A threonine on a strand of our target, a nitrilase-related carbon-nitrogen hydrolase from Pseudomonadota, meets the binder in two ways: its backbone pairs with a binder strand, while its side chain touches a binder helix. All structures and binding effects here are model predictions, not experimental findings.

The target sequence: MMEKCIRAATVQFCHRADDKQYNLSVIENFIIQAHRENVQLLVFPEMCITGYWHVPNLTTETLNDLAERVEDSPSLSRIVTNAVNYHMAIGVGFIEKGSDDILYNSYAVCMPDVILTLHLRTAFVS

The 65-residue starting minibinder: MKKEIIYDGDGFKVTMERIKMPPDEDGNEQYLYILEVEPTSDSPDDLNQFYFAVDELFEVQKENQ

Predicted starting complex, target first:
């Protein structure tokens, strides 16, 4: 059968610590540009929605404020909408609050058919 | 922007291209790294090519964080 090239991409951007709305707006700009480049899979860095480097120094209280449950995550809902709109698989890292109430450094891949695959990485140690 | 071959072997070829984005609000540089995985005429399993590209993308992310 005919074989097609797979066009995948990643990004380099400076996320703003704890500023989900800013980080999501930057992520959305990259999604738009990747679409123009016919990218099929766009993979963002670990914890791109909250920032990464400051997280080990956060209190448990602040981590809980930043964490989102997969089933009602406003951040993931926004990424899924973009995945559908741009017909692109999109991977993002975020702080997850699991059903066990443990906080995780998690990575989600949002598919253009609204299927979301969760890749758990590491539970936070408080 | 120049495309560079970063892998050429065992059933596929991978090229990488760096696209410079406008700087962010704070003046930081932003880049989009595109990997194109092209199967050859004797290509092995397409899933292996896909996983190779994904692994390379994650390595690029870690180096740039």
């Amino acid at each position: 059968m005919m074989e097609k090239c797979i066009r995948a991409a990643t990004v380099q951007f400076c996320h703003r610590a704890d500023d989900k709305q800013y980080n999501l707006s930057v992520i959305e700009n990259f999604i738009i540009q990747a679409h123009r480049e016919n990218v099929q899979l766009l993979v963002f860095p670990e914890m791109c929605i909250t920032g990464y480097w400051h997280v080990p120094n956060l209190t448990t209280e602040t981590l809980n404020d930043l964490a989102e449950r997969v089933e009602d995550s406003p951040s993931l809902s926004r990424i899924v909408t973009n995945a559908v709109n741009y017909h692109m698989a999109i991977g993002v890292g975020f702080i997850e609050k699991g059903s066990d109430d443990i906080l995780y450094n998690s990575y989600a891949v949002c598919m253009p058919d609204v299927i979301l695959t969760l890749h758990l990485r590491t539970a936070f140690v408080s | 922007m120049k495309k560079e071959i970063i892998y050429d072997g065992d059933g596929f070829k991978v090229t990488m291209e760096r696209i410079k984005m406008p700087p962010d609000e704070d003046g930081n540089e932003q880049y989009l790294y595109i990997l194109e995985v092209e199967p050859t005429s004797d290509s092995p399993d397409d899933l292996n090519q896909f996983y190779f590209a994904v692994d390379e993308l994650f390595e690029v992310q870690k180096e740039n964080q």

That threonine is the target's T10. The binder's third strand runs alongside it, with binder Y31, Y33, L35 and V37 making backbone hydrogen bonds to target Q12, T10, A8 and I6. The binder's helix covers target L41, V43 and Y107, and a binder loop reaches target F13, R16 and F30. Each round applies swaps to the current lead, initially this design.

We begin with L32Y+Q61F, and the predicted result is a large setback. Binder L32 sat among target A9, F30, Q33 and A34, while binder Q61 hydrogen-bonded to target T10 and the backbone of V43 and F44. Now the binder cannot be placed reliably at all. Tyrosine may crowd the first spot, and phenylalanine cannot make those hydrogen bonds, but either swap could be responsible.

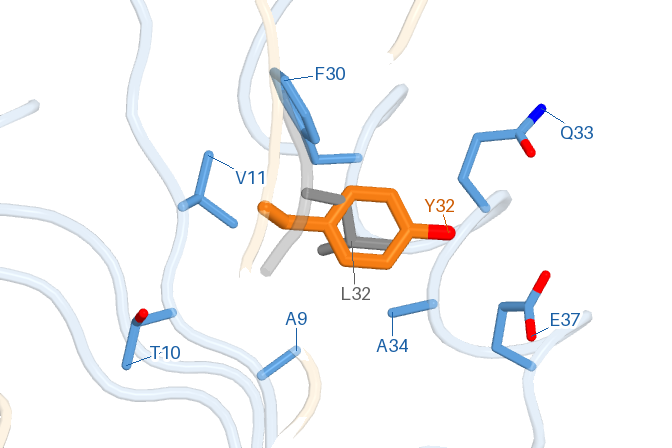
L32Y near target A9, F30, Q33 and A34, with the old side chain gray, the new one orange and target residues blue. Here and below, any dashes link polar atoms that lie close in one sampled model; the discussion ignores those that don't recur across predictions.

Grafting V37L+L57R onto the current lead loosens its modelled grip. Strand position 37 keeps its backbone bond to target I6. On the helix, L57 lay against target A8, A9, T10 and V43, whereas arginine finds no stable partner. The binder moves, and its F58 leaves target V43 and Y107. A long, charged side chain probably suits this largely nonpolar patch poorly, though V37L may contribute.

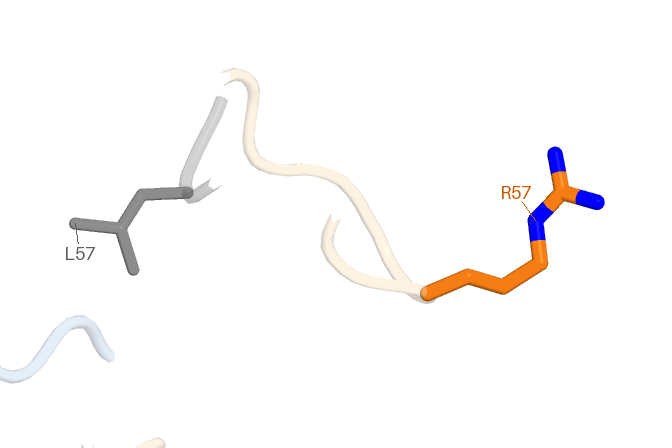
L57R, with the old binder laid onto the new pose and no target residue near enough to draw.

The expected effect of Q30T on affinity is detrimental. The binder's loop glutamine touched target F13 and F30, but threonine reaches only F13. The binder also repositions, taking its L57 off target A8 and A9. A short, branched side chain seems unable to span these aromatic rings.

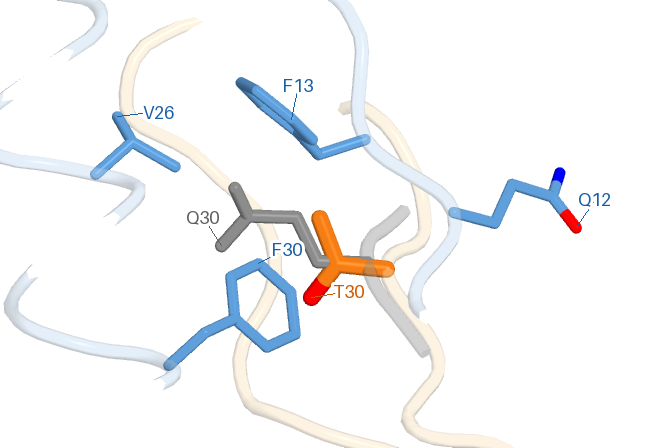
Q30T with target Q12, F13, V26 and F30.

Given Q65N, the binder is expected to bind about as before. Its last residue only grazed target P45, and the shorter asparagine grazes target W53 instead. Neither amide does much at this fringe of the interface, so the lead stays.

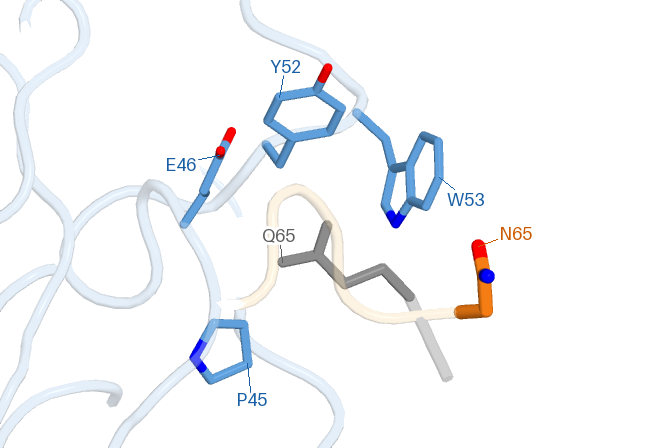
Q65N with target P45, E46, Y52 and W53.

The E29R+L35I variant shows essentially unchanged predicted binding. Binder loop position 29 just brushes target Q12 with either charge, and strand position 35 keeps its backbone bond to target A8. The helix trades contacts: binder V54 and F58 gain target I6 and L41 respectively, while binder F50 and L57 lose some packing. Neither swap is kept.

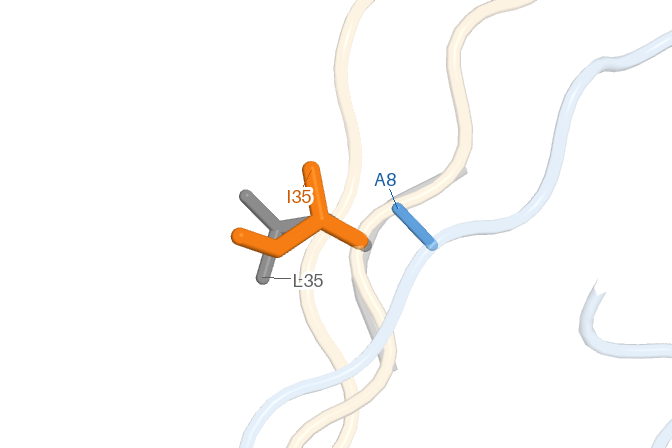
L35I beside target A8.

For L57K, the prediction is a setback. Like arginine, lysine gives up the leucine's contacts with target A8, A9, T10 and V43. The binder shifts, and its F50 and F58 lose their hold on target L41, V43 and Y107. With no second swap involved, this is cleaner evidence that a long, charged residue fits badly on this face of the helix.

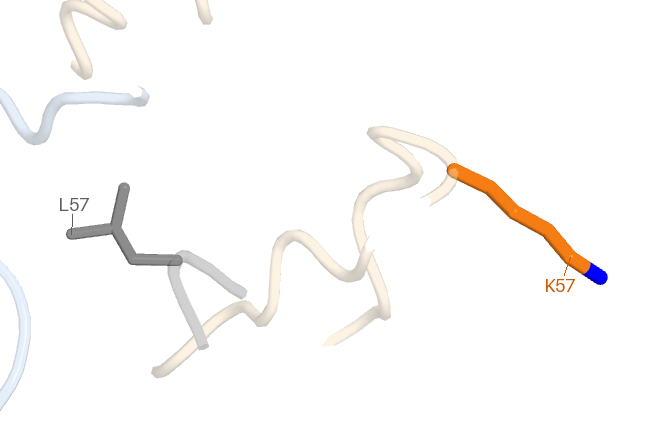
L57K, with the old binder laid onto the new pose and no target residue within drawing range.

Adding Q30R+S43H tightens the modelled grip, and this becomes the current lead. Binder R30 retains the glutamine's contacts with target F13 and F30 and adds a hydrogen bond to target Y22. Arginine can lay its long stem along aromatic rings and still offer a polar tip. Binder loop position 43 has no lasting contact before or after, while binder D46 gains a salt bridge to target K4. The arginine is the more visible explanation, but the swaps are not tested separately.

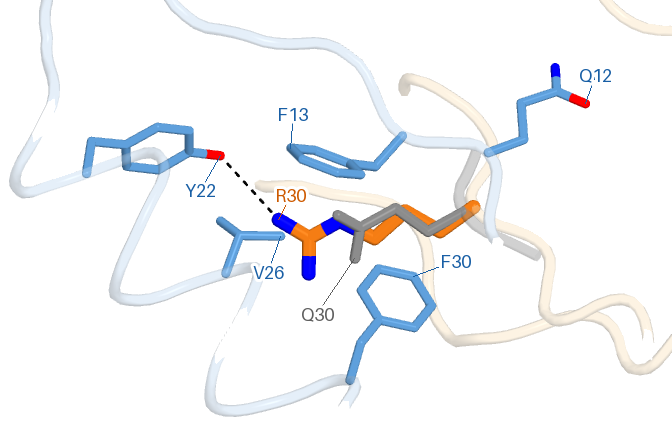
Q30R with target Q12, F13, Y22, V26 and F30.

The computed effect of L35F on affinity is unfavorable. The strand residue keeps its backbone bond to target A8, and the ring adds contact with target T10. Farther along, however, binder D46 and Q49 lose their links to target K4, and Q49 also leaves target I6. Accommodating the ring may cost more than its new contact earns.

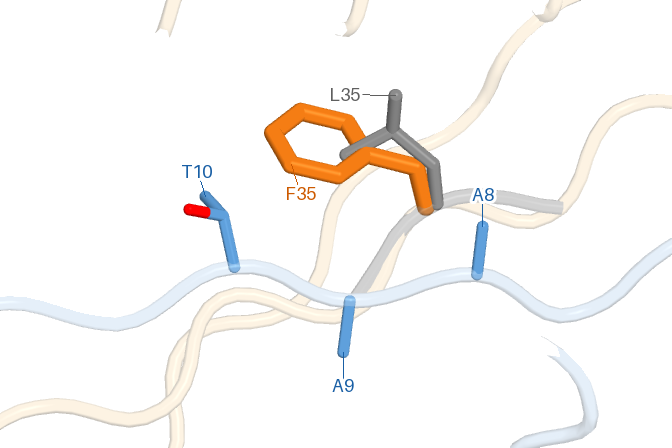
L35F with target A8, A9 and T10.

With Q49F, the binder is predicted to bind no differently. This helix glutamine hydrogen-bonded to the backbone of target K4 and touched I6. Phenylalanine gives up the bond and rests against target C5 and I6, while binder F50 loses target A89. It looks like an even trade, and the lead is unchanged.

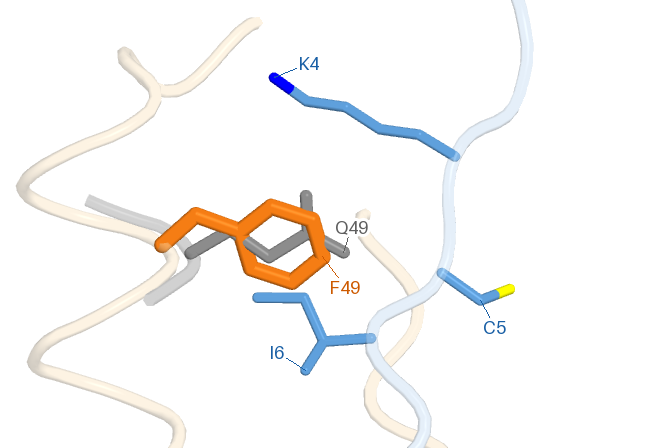
Q49F with target K4, C5 and I6.

The D24Y+L57H variant shows sharply reduced binding in the model. Binder D24 hardly reached the target, whereas tyrosine there meets target Y22 and V26 and hydrogen-bonds to S25. But histidine at 57 keeps none of the leucine's packing, the binder moves, and its R30 loses the bond to target Y22. A polar ring at 57 is the likelier problem given the lysine result, although the new tyrosine could also disturb R30.

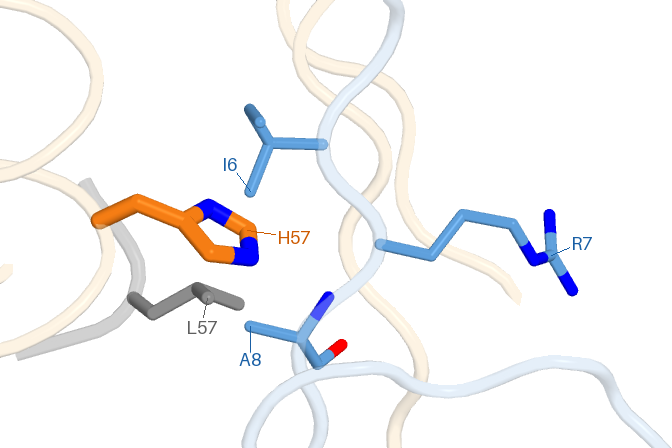
L57H, with the old binder laid onto the new pose, near target I6, R7 and A8.

Next comes Y31N+P39W+Y51T, a predicted setback. Binder strand position 31 keeps its backbone pairing with target Q12 and exchanges ring packing for a side-chain hydrogen bond. At the strand's other end, W39 adds a backbone bond to target K4 that proline could not donate. Helix position 51 loses a faint touch on target H119. Binder D46 and Q49 also let go of target K4, so new hydrogen bonds come with losses, and no single swap can be blamed.

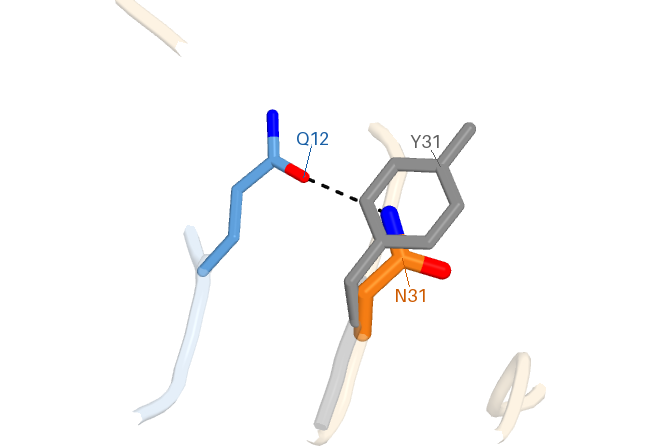
Y31N beside target Q12.

Putting L32V+P39F into the current lead weakens its modelled hold. Locally, both look useful: binder V32 meets target V11 and F30 more firmly than the leucine did, and binder F39 bonds to the backbone of target K4 and touches I6. Yet binder M21 leaves target F30, and binder R30 loses its bond to target Y22. Those losses may outweigh the gains.

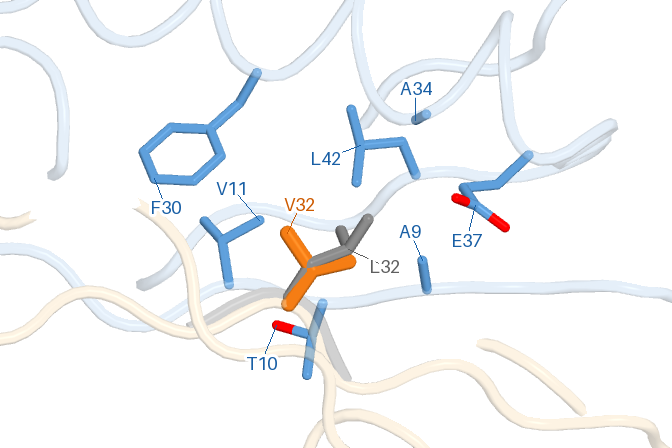
L32V with target A9, V11, F30, A34 and L42.

The expected effect of L57A on affinity is beneficial, giving a new lead. Leucine touched target A8, A9, T10, L41 and V43, while alanine reaches only T10 and V43. Meanwhile, binder L35 settles against target A8, binder I34 trades target V39 for R7, and binder K3 no longer sits close to the like charge of target R7. Space here is probably tight, so a small nonpolar side chain may let the neighboring strand seat better.

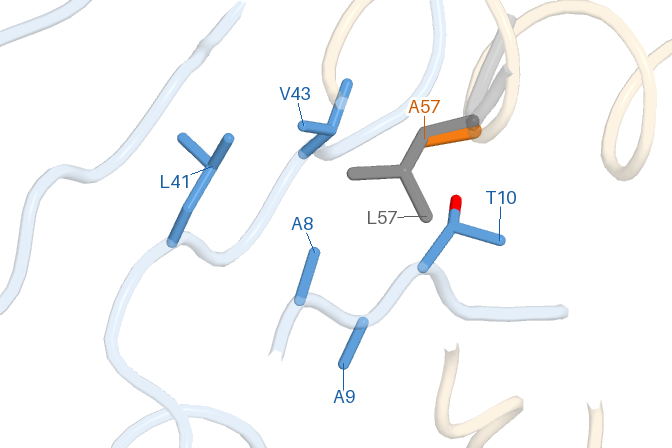
L57A with target A8, A9, T10, L41 and V43.

If the binder takes Y31D+Q61R, it is predicted to bind worse. Aspartate preserves the backbone pairing with target Q12 but loses the tyrosine's packing. On the helix, arginine still touches target P45 and bonds to the backbone of V11, but abandons the glutamine's hydrogen bonds to target T10, V43 and F44. Each swap removes something plausibly useful, so their shares are unclear.

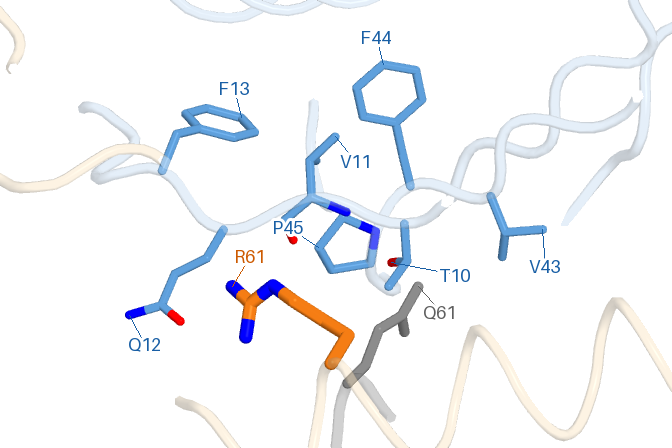
Q61R with target T10, V11, V43, F44 and P45.

The L32A+T40G+A57L variant shows much weaker predicted binding. Alanine at binder 32 no longer reaches target F30, and loop position 40 stays out of steady contact. Leucine at 57 regains its old neighbors, while binder I19, M21 and N28 detach from target E37, Q33 and C14. Undoing the helpful L57A probably explains part of the drop, and hollowing out position 32 may add to it.

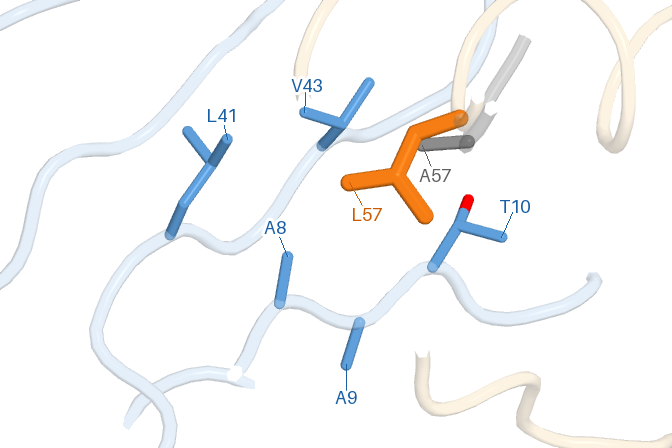
A57L with target A8, A9, T10, L41 and V43.

For M16V+P44V+D46Y, the predicted verdict is an improvement, and all three carry forward. Binder strand position 16 stays off the target, and loop V44 just grazes target E3. At helix position 46, the aspartate had no steady partner in the current lead, whereas tyrosine lies against target I6. Binder L35 also gains target A9. Covering an isoleucine with an aromatic ring is a plausible benefit, though the valines might help by shaping the binder itself.

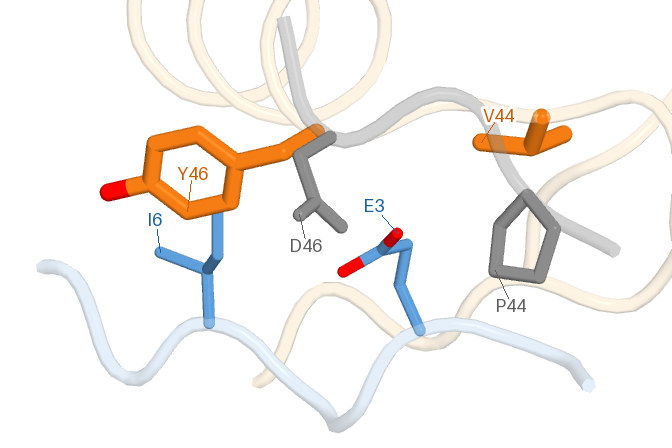
D46Y and P44V with target E3 and I6.

Introducing V37M greatly loosens the modelled grip. Methionine keeps the strand's backbone bond to target I6 and even adds side-chain contact with it, while binder Q49 loses its bond to the backbone of target K4. These changes hardly explain so large a drop. Valine's compact, branched shape favors strands, which may matter here, and leucine at this position was also part of a setback.

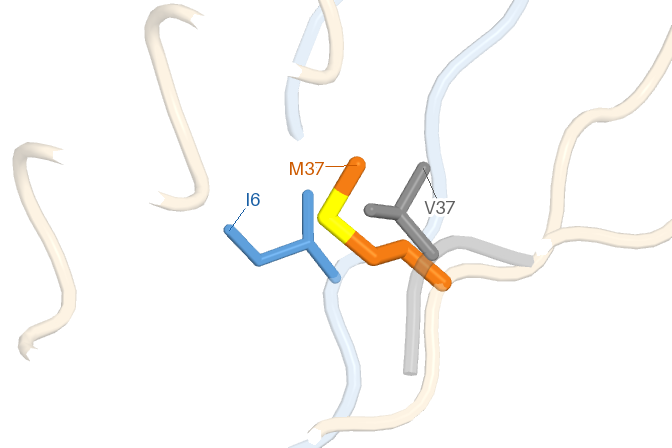
V37M beside target I6.

The predicted effect of I34P+A57Y on affinity is severely detrimental. Binder I34 lay against target R7 and E37, and binder A57 against target V43. With both changed, no dependable bound arrangement emerges. Proline can distort the middle of the pairing strand, and tyrosine puts bulk where alanine did best. Either could be enough.

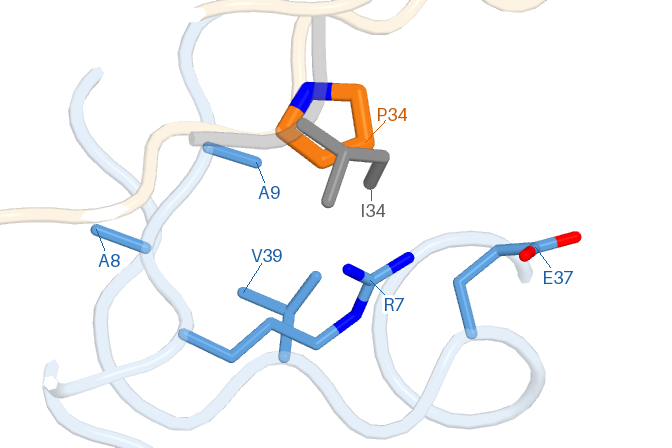
I34P with target R7, A8, A9, E37 and V39.

The best design overall carries M16V+Q30R+S43H+P44V+D46Y+L57A. It is predicted to bind far better than the starting design, with a confidently modelled interface.

Its sequence: MKKEIIYDGDGFKVTVERIKMPPDEDGNERYLYILEVEPTSDHVDYLNQFYFAVDEAFEVQKENQ

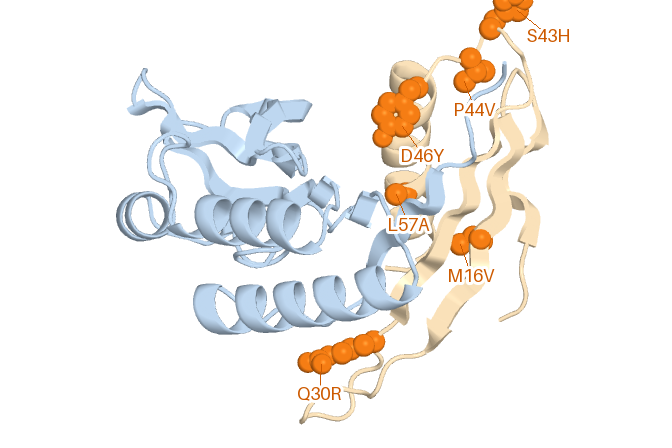
The final complex, with the target pale blue, the binder pale orange and side chains that differ from the start as orange spheres.

So what does this target want? The predictions favor an intact binder strand pairing with target I6, A8, T10 and Q12. The best design lines it with tyrosines at 31 and 33, aliphatic residues at 32, 34 and 35, a compact valine at 37, and E36 forming a salt bridge to target R7. In the preceding loop, they favor a long side chain at binder 30, with arginine spanning target F13 and F30 and bonding to Y22.

On the binder's helix, the favored pattern is a small alanine at 57, with F50, V54 and F58 covering the hydrophobic surface around target L41 and V43. Binder Q61 supplies hydrogen bonds to target T10 and the V43 backbone, and Y46 covers target I6, although its benefit was seen only alongside other swaps.

The predictions argue against charged or bulky residues at binder 57, threonine at 30, phenylalanine at 35, methionine at 37 and probably proline within the pairing strand. Above all, they favor side chains that keep the whole interface seated, since a contact gained in one place often comes with losses in another.